The target is CusF, a copper-binding periplasmic protein from Leptothrix ochracea.

Target sequence: MLTPISPILRRALALTSLACTAFITLGTAVSAHAEPVKGEVIKVMASQQKLTLRHEAIPSLDMPPMTMNYRVAKPELLSSVKAGDKVIFEAEDRQGNFIVTQLKVQP

Starting nanobody, numbered sequentially along its chain: EVQLVESGGGLVQPGGSLRLSCVGSGRLSNYVFMGWYRQAPGQEPEFLARINYDGSTTYADSVKGRFTISRDLAKSTVYLQMDYLKPEDTAVYYCNALPWGSPEEAWGQGTQVTVSS

A model of the two together, with the target as the first chain:
């Protein structure tokens, strides 16, 4: 079985607030889906552009607190972390692939 | 060890329907999510649908409205109902799942779906 599965990204999303008569005239509303999540790096798998994160819930991805392997959007994100680091990260569901898009070590 | 066994593939005419099944080892509550992917020759694998432990579902845009994921907890089975099939849907279809406590997804061996034009 081939892994990883890496369909190309699409950021999807628009959120309307109170005024439902919002004018969505451009149709290219760019919504950055970014919620910072606390976690801990368990393992770095740089050759696969992946890492293992133990993390708090990610409500936007319907994920409870758990540990999972994640691909990273850019390999550079992995160069600044190591196993044991406490991190704040952001992740997206890109066409069925969970991708870490931001990753920062917390002191 | 996790075992996922797909069934239900086969040959179908355009416009037809098929229902794929994926039987998981143990109870479905053992998994954070289960889902379906497909891969045609020379193509990257494509996500189709996922059903989470709480029953919520996610679909790829390419199949939304035509494919439906569901589950039967008593039979430890996840289904993919595929309607209005097109020749472009020809591929090997894979079930996958993420067990609780495992960082790595498990995969079935795949089942061939062929839609002849």
């Amino acid at each position: 079985m081939l892994t990883p599965i890496s369909p190309i990204l699409r950021r999807a999303l628009a959120l309307t607030s109170l005024a439902c008569t919002a004018f969505i005239t451009l149709g290219t509303a760019v919504s950055a889906h970014a919620e910072p999540v606390k976690g801990e790096v368990i393992k770095v798998m740089a050759s696969q552009q992946k890492l293992t994160l133990r993390h708090e819930a990610i409500p936007s991805l319907d994920m409870p607190p758990m540990t999972m392997n994640y691909r990273v959007a850019k390999p550079e994100l992995l160069s600044s972390v190591k196993a044991g680091d406490k991190v704040i990260f952001e992740a997206e569901d890109r066409q069925g692939n969970f991708i870490v898009t931001q990753l920062k070590v917390q002191p | 060890e996790v075992q996922l066994v797909e069934s239900g593939g086969g040959l179908v005419q355009p416009g037809g329907s098929l229902r794929l099944s994926c039987v998981g080892s143990g109870r479905l509550s053992n998994y954070v999510f289960m889902g379906w992917y497909r891969q045609a020759p020379g193509q990257e694998p494509e996500f189709l649908a996922r059903i989470n432990y709480d029953g919520s579902t996610t679909y790829a845009d390419s199949v939304k409205g035509r494919f439906t994921i569901s589950r039967d907890l008593a039979k430890s089975t996840v289904y993919l109902q595929m309607d209005y099939l097109k020749p472009e849907d020809t591929a090997v279809y894979y079930c996958n799942a993420l067990p609780w406590g495992s960082p790595e997804e498990a995969w079935g061996q795949g089942t061939q779906v062929t839609v002849s034009s």

All structures and binding effects described here are computed predictions, not measurements.

## Variant 1: position 53

The starting nanobody is the first reference. This variant has glutamate in place of Tyr53, a CDR2 residue that rests against the target's Pro64. It ranks lower and has no reliable pose. Glutamate probably offers proline a poorer surface than an aromatic ring does, and it brings negative charge near the target's Asp62.

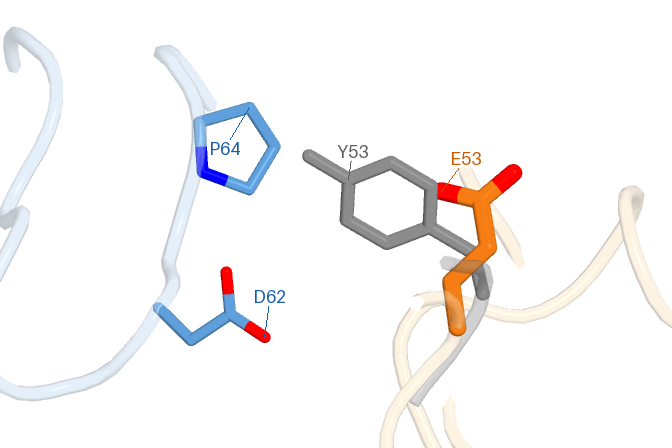
Glutamate in place of Tyr53 near the target's Asp62 and Pro64, with the old side chain gray, the new one orange and target residues blue. Only one of the repeated predictions is pictured each time, with dashes for its possible hydrogen bonds; the text counts only contacts that most of the models share.

## Variant 2: position 50

Lysine goes in place of Arg50 in CDR2. The arginine forms a salt bridge with the target's Asp93, hydrogen-bonds to the Gly96 backbone and lies against Phe98. Predicted affinity decreases sharply, and the binder cannot be placed with confidence. Charge alone seems insufficient: arginine's flat guanidinium group can donate hydrogen bonds in several directions while lying against a ring, which lysine cannot match.

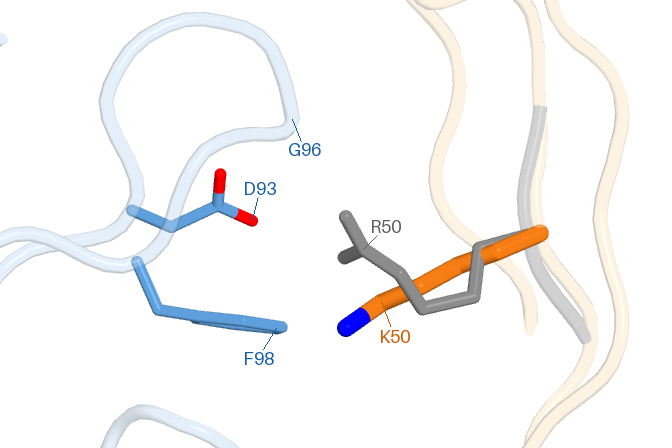
Lysine in place of Arg50, overlaid on the reference pose, with the target's Asp93, Gly96 and Phe98.

## Variant 3: positions 50, 53 and 58

CDR2 receives tryptophan in place of Arg50, leucine in place of Tyr53 and serine in place of Thr58. On the target, the arginine engages Asp93, Gly96 and Phe98, the tyrosine meets Pro64, and the threonine only grazes Asp93. The variant ranks far lower, with no dependable pose. Losing the arginine is a plausible cause, but the mutations' effects cannot be separated.

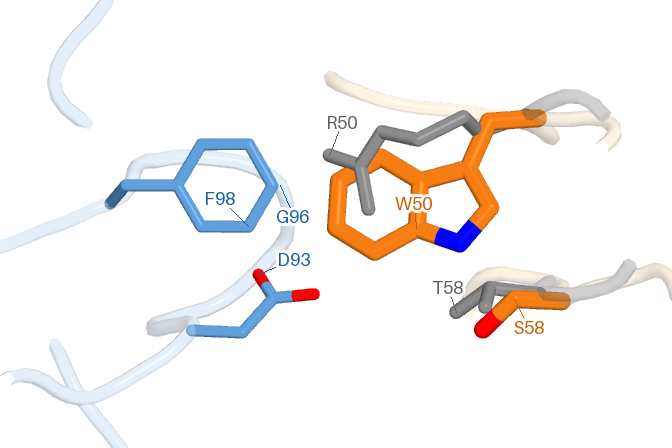
Tryptophan in place of Arg50 and serine in place of Thr58, overlaid on the reference pose, with the target's Asp93, Gly96 and Phe98.

## Variant 4: position 103

CDR3 takes histidine in place of Pro103, which touches the target's Met68 and shares a backbone-to-backbone hydrogen bond with Asn69. Predicted affinity is essentially unchanged, so the reference stays. Histidine keeps that bond and leans on the target's Thr52 and Thr67 instead of Met68. The position may tolerate the swap because the bond needs no particular side chain.

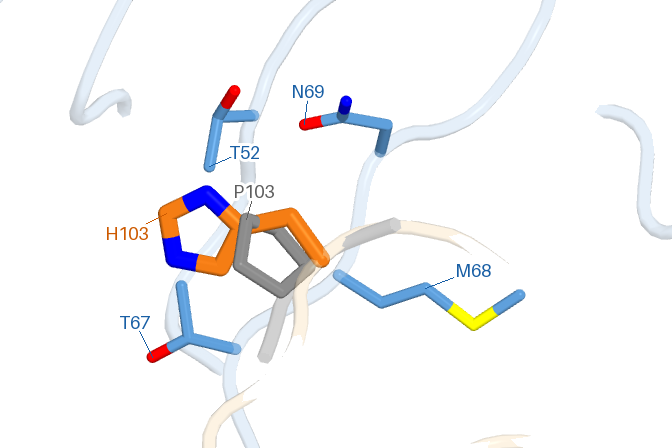
Histidine in place of Pro103, with the target's Thr52, Thr67, Met68 and Asn69.

## Variant 5: position 33

Here arginine stands in place of Phe33, a CDR1 residue nestled against the target's Met68 and Phe98. The result ranks far lower, and its pose is uncertain. Pressing a charged group onto this nonpolar patch would likely cost it water without supplying a partner.

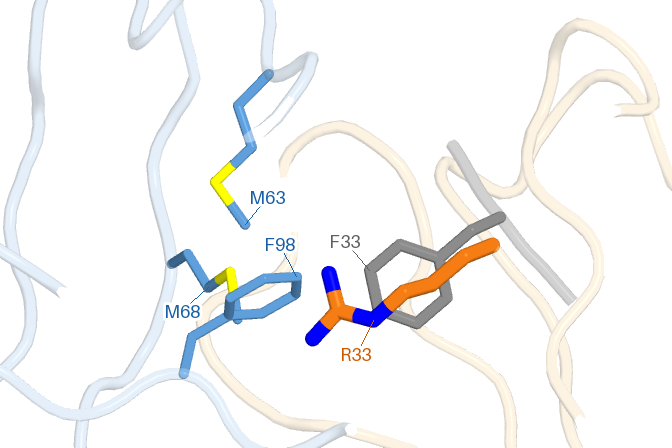
Arginine in place of Phe33, with the target's Met63, Met68 and Phe98.

## Variant 6: position 53

Leucine in place of Tyr53 is now the only mutation, replacing the ring that sits on the target's Pro64. Predicted affinity decreases. Leucine makes no lasting target contact, although the binder's Leu98 picks up the target's Met66. Since both a charged and a nonpolar replacement rank lower, tyrosine's reach and flat face probably matter.

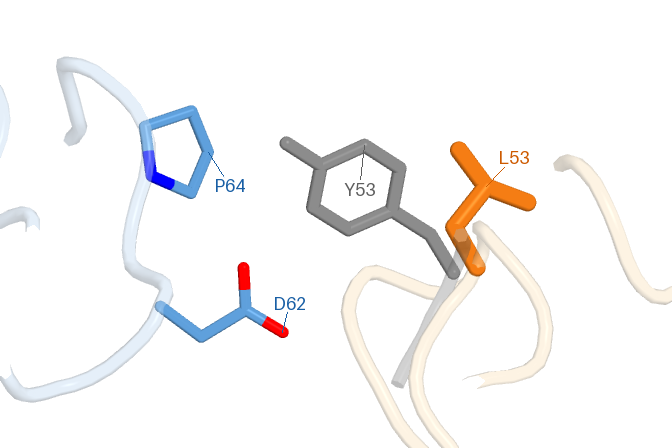
Leucine in place of Tyr53, with the target's Asp62 and Pro64.

## Variant 7: position 54

This variant carries leucine in place of Asp54, whose negative charge in CDR2 lies close to that of the target's Asp62. It ranks higher and becomes the reference. Leucine has no steady partner, and the binder's Asn52 loses its hydrogen bond to Asp62, while Arg50 settles against the target's Gly96. The likely benefit is relief of charge repulsion, a reminder that a mutation can help by taking something away.

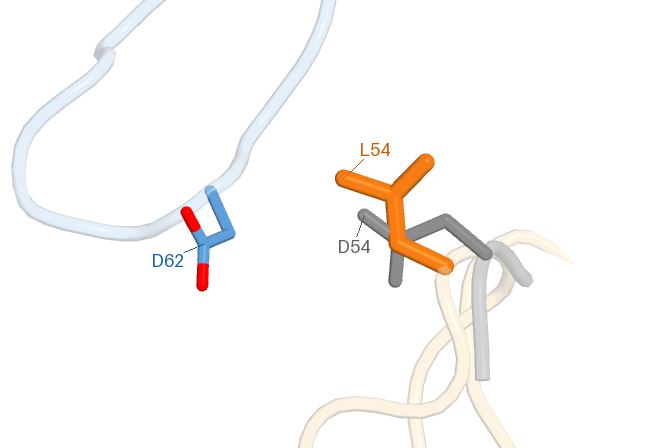
Leucine in place of Asp54, with the target's Asp62.

## Variant 8: position 32

With Leu54 retained, phenylalanine goes in place of Val32, a CDR1 residue touching the target's Met66. Predicted affinity increases, making this the new reference. The ring spans the target's Met63, Met66 and Phe98, apparently filling space that valine leaves open; flexible methionines mold well around aromatic rings.

Hydrogen bonds also appear from the binder's Asn52 and Tyr53 to the target's Asp62, and from the binder's Asp61 backbone to the target's Gln95. The binder's Phe33, however, lets go of the target's Met68.

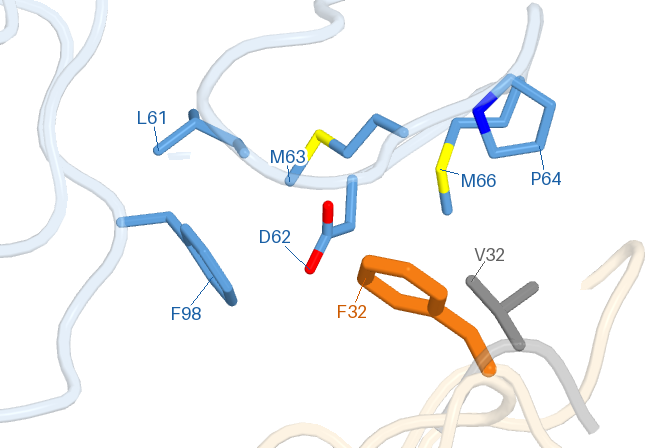
Phenylalanine in place of Val32, with the target's Met63, Met66, Phe98 and neighboring residues.

## Variant 9: position 104

The mutation is serine in place of Glu104, a CDR3 residue that only brushes the target's Asn69 in this reference. The two designs rank about level, and glutamate is kept. Serine does hydrogen-bond to Asn69, but such a bond may add little if water can satisfy both partners equally well.

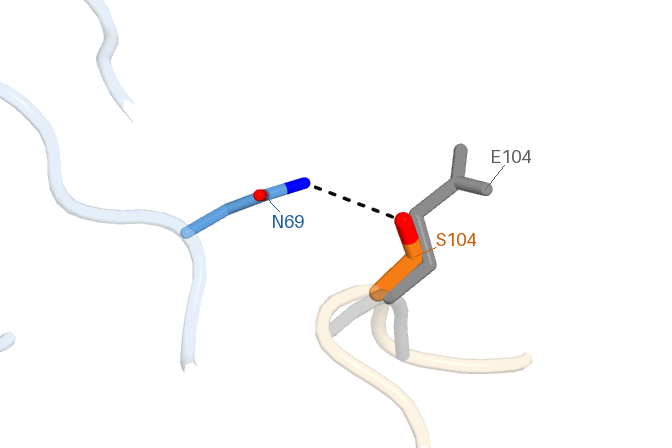
Serine in place of Glu104, with the target's Asn69.

## Variant 10: positions 32, 53 and 103

This variant combines tryptophan in place of Phe32, aspartate in place of Tyr53 and leucine in place of Pro103. On the target, Phe32 covers Met63, Met66 and Phe98, Tyr53 bonds to the Asp62 backbone, and Pro103 meets Thr67, Met68 and Asn69. A large decrease in predicted affinity follows.

Tryptophan keeps the old contacts and adds the target's Pro64, and leucine preserves the backbone pairing with Asn69, but aspartate finds no stable partner. Losing tyrosine and putting an acid near Asp62 could explain the drop, though no mutation is isolated.

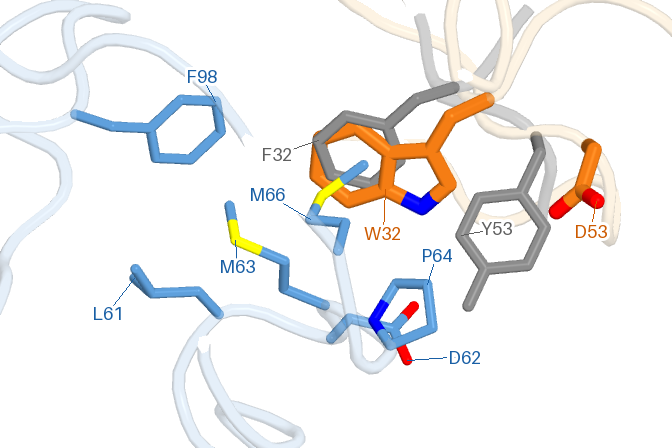
Tryptophan in place of Phe32 and aspartate in place of Tyr53, with the target's Asp62, Met63, Pro64, Met66 and Phe98.

## Variant 11: position 58

Tyrosine in place of Thr58 enlarges a CDR2 residue that scarcely reaches the target's Asp93. The variant ranks lower. Tyrosine gains a hydrogen bond to the target's Asp62, so the contacts do not explain the decrease.

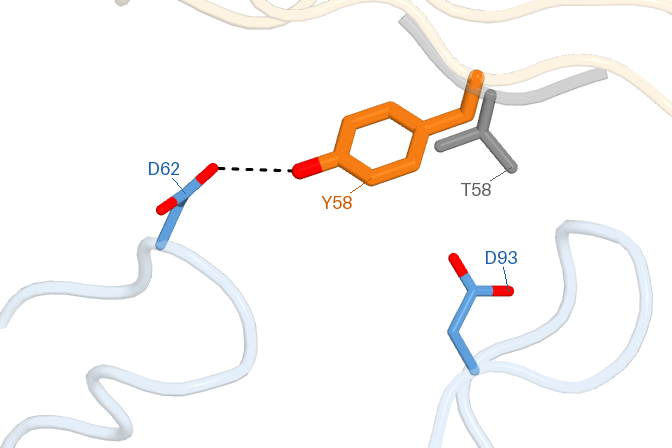
Tyrosine in place of Thr58, with the target's Asp62 and Asp93.

## Variant 12: positions 32, 54 and 58

The binder now has leucine in place of Phe32, phenylalanine in place of Leu54 and isoleucine in place of Thr58. Phe32 lies on the target's Met63, Met66 and Phe98, Leu54 has come to rest against Asp62, and Thr58 skims Asp93. Predicted affinity decreases steeply, and no convincing pose emerges. Removing the ring at position 32 is a reasonable suspect, but either accompanying mutation could contribute.

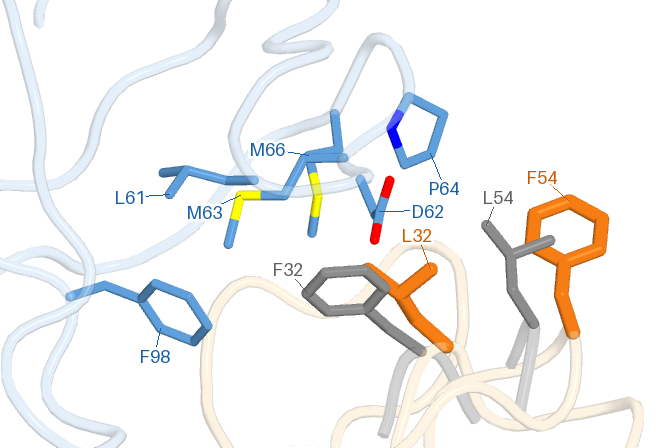
Leucine in place of Phe32 and phenylalanine in place of Leu54, with the target's Asp62, Met63, Met66 and Phe98.

## Variant 13: position 98

In CDR3, tyrosine goes in place of Leu98, which sits against the target's Met68. This design ranks far below the reference. Tyrosine still touches Met68, and the binder's Tyr37 gains a bond to the target's Gly96 backbone. However, the binder's Phe32 separates from the target's Phe98, and its Asp61 from the target's Gln95. The larger side chain may crowd the nonpolar core of the interface.

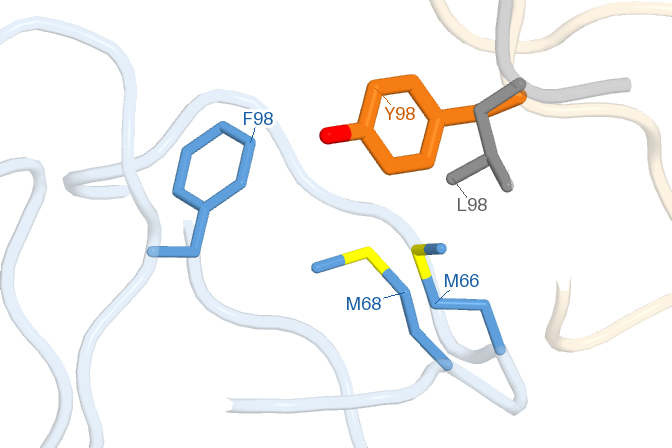
Tyrosine in place of Leu98, with the target's Met66, Met68 and Phe98.

## Variant 14: positions 100, 101 and 105

CDR3 gets phenylalanine in place of Trp100, serine in place of Gly101 and glutamine in place of Glu105. The tryptophan touches the target's Pro64 and Met66, while the other two have no consistent target contact. The variant ranks higher, and all three mutations pass into the reference.

Phenylalanine keeps only Pro64, and serine and glutamine still lack partners. The binder's Phe32, Pro103 and Glu104 gain contacts with the target's Asp62, Thr52 and Asn69, respectively, while its Asp61 releases the target's Gln95. The loop may seat better, but no single mutation can be credited.

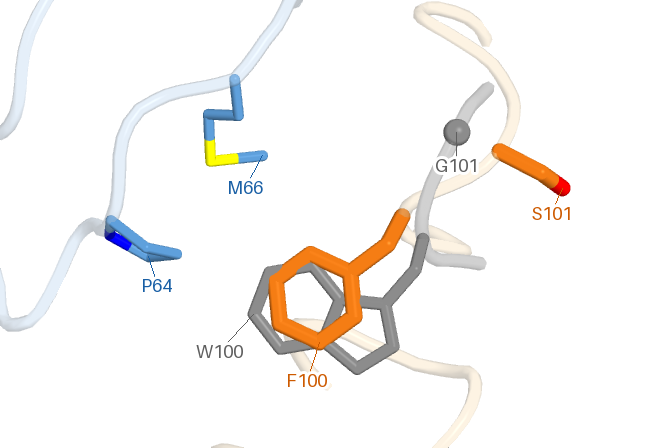
Phenylalanine in place of Trp100 and serine in place of Gly101, with the target's Pro64 and Met66.

## Variant 15: position 32

Proline is put in place of Phe32, whose ring now contacts the target's Asp62, Met63, Met66 and Phe98. Predicted affinity decreases greatly. Proline reaches only Pro64 and Met66, and the binder's Tyr53 loses its bond to the Asp62 backbone as nearby hydrogen bonds rearrange. Proline is probably too small to cover the patch and may also distort CDR1.

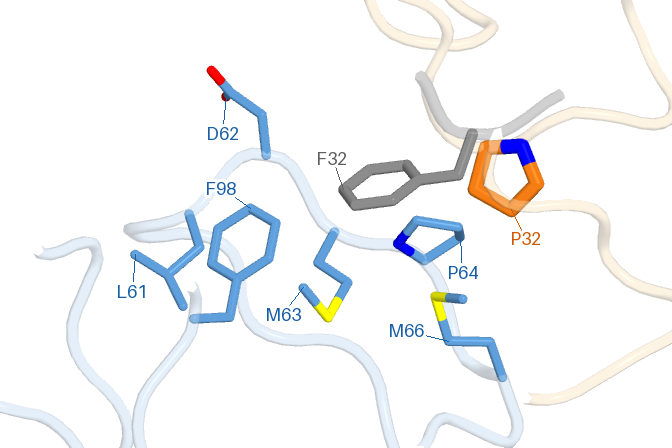
Proline in place of Phe32, with the target's Asp62, Met63, Pro64, Met66 and Phe98.

## Variant 16: position 32

Isoleucine in place of Phe32 replaces the same ring on the target's Asp62, Met63, Met66 and Phe98. It ranks much lower. The pose shifts, and isoleucine holds only Met66, as valine did. The binder's Asn52 and Tyr53 lose their bonds to the target's Asp62, although Ser56 gains one. Nonpolar character evidently needs to come with a broad enough surface here.

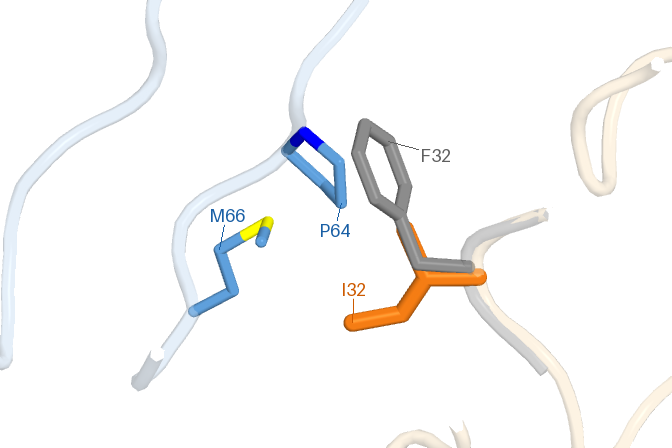
Isoleucine in place of Phe32, with the reference binder overlaid on the new pose and the target's Pro64 and Met66.

## What the predictions favor

The best design is variant 14, which carries Phe32, Leu54, Phe100, Ser101 and Gln105. It ranks far higher than the starting nanobody, and its interface is predicted with confidence.

Final sequence: EVQLVESGGGLVQPGGSLRLSCVGSGRLSNYFFMGWYRQAPGQEPEFLARINYLGSTTYADSVKGRFTISRDLAKSTVYLQMDYLKPEDTAVYYCNALPFSSPEQAWGQGTQVTVSS

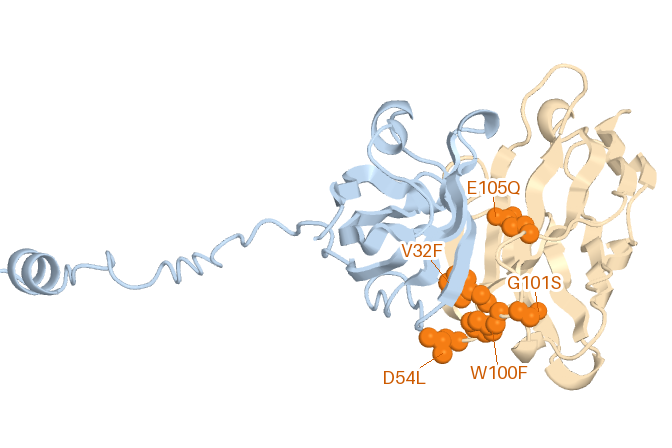
The final complex, with the target pale blue, the binder pale orange and side chains that differ from the start as orange spheres.

The predictions favor nonpolar coverage of the target's Met63, Met66, Met68 and Phe98, using phenylalanines at binder positions 32 and 33 and leucine at 98. Binder position 50 favors arginine, which engages the target's Asp93, Gly96 and Phe98 together. Around the target's Asp62 and Pro64, the preferred binder residues are tyrosine at 53, uncharged leucine at 54 and an aromatic ring at 100. Positions 103 and 104 tolerate some change, with the backbone at 103 still bonded to the target's Asn69.

The changes to avoid are acids near the target's Asp62 and, on the binder, smaller side chains at 32, positive charge at 33, replacement of Arg50 or Tyr53, and bulky tyrosine at 58 or 98.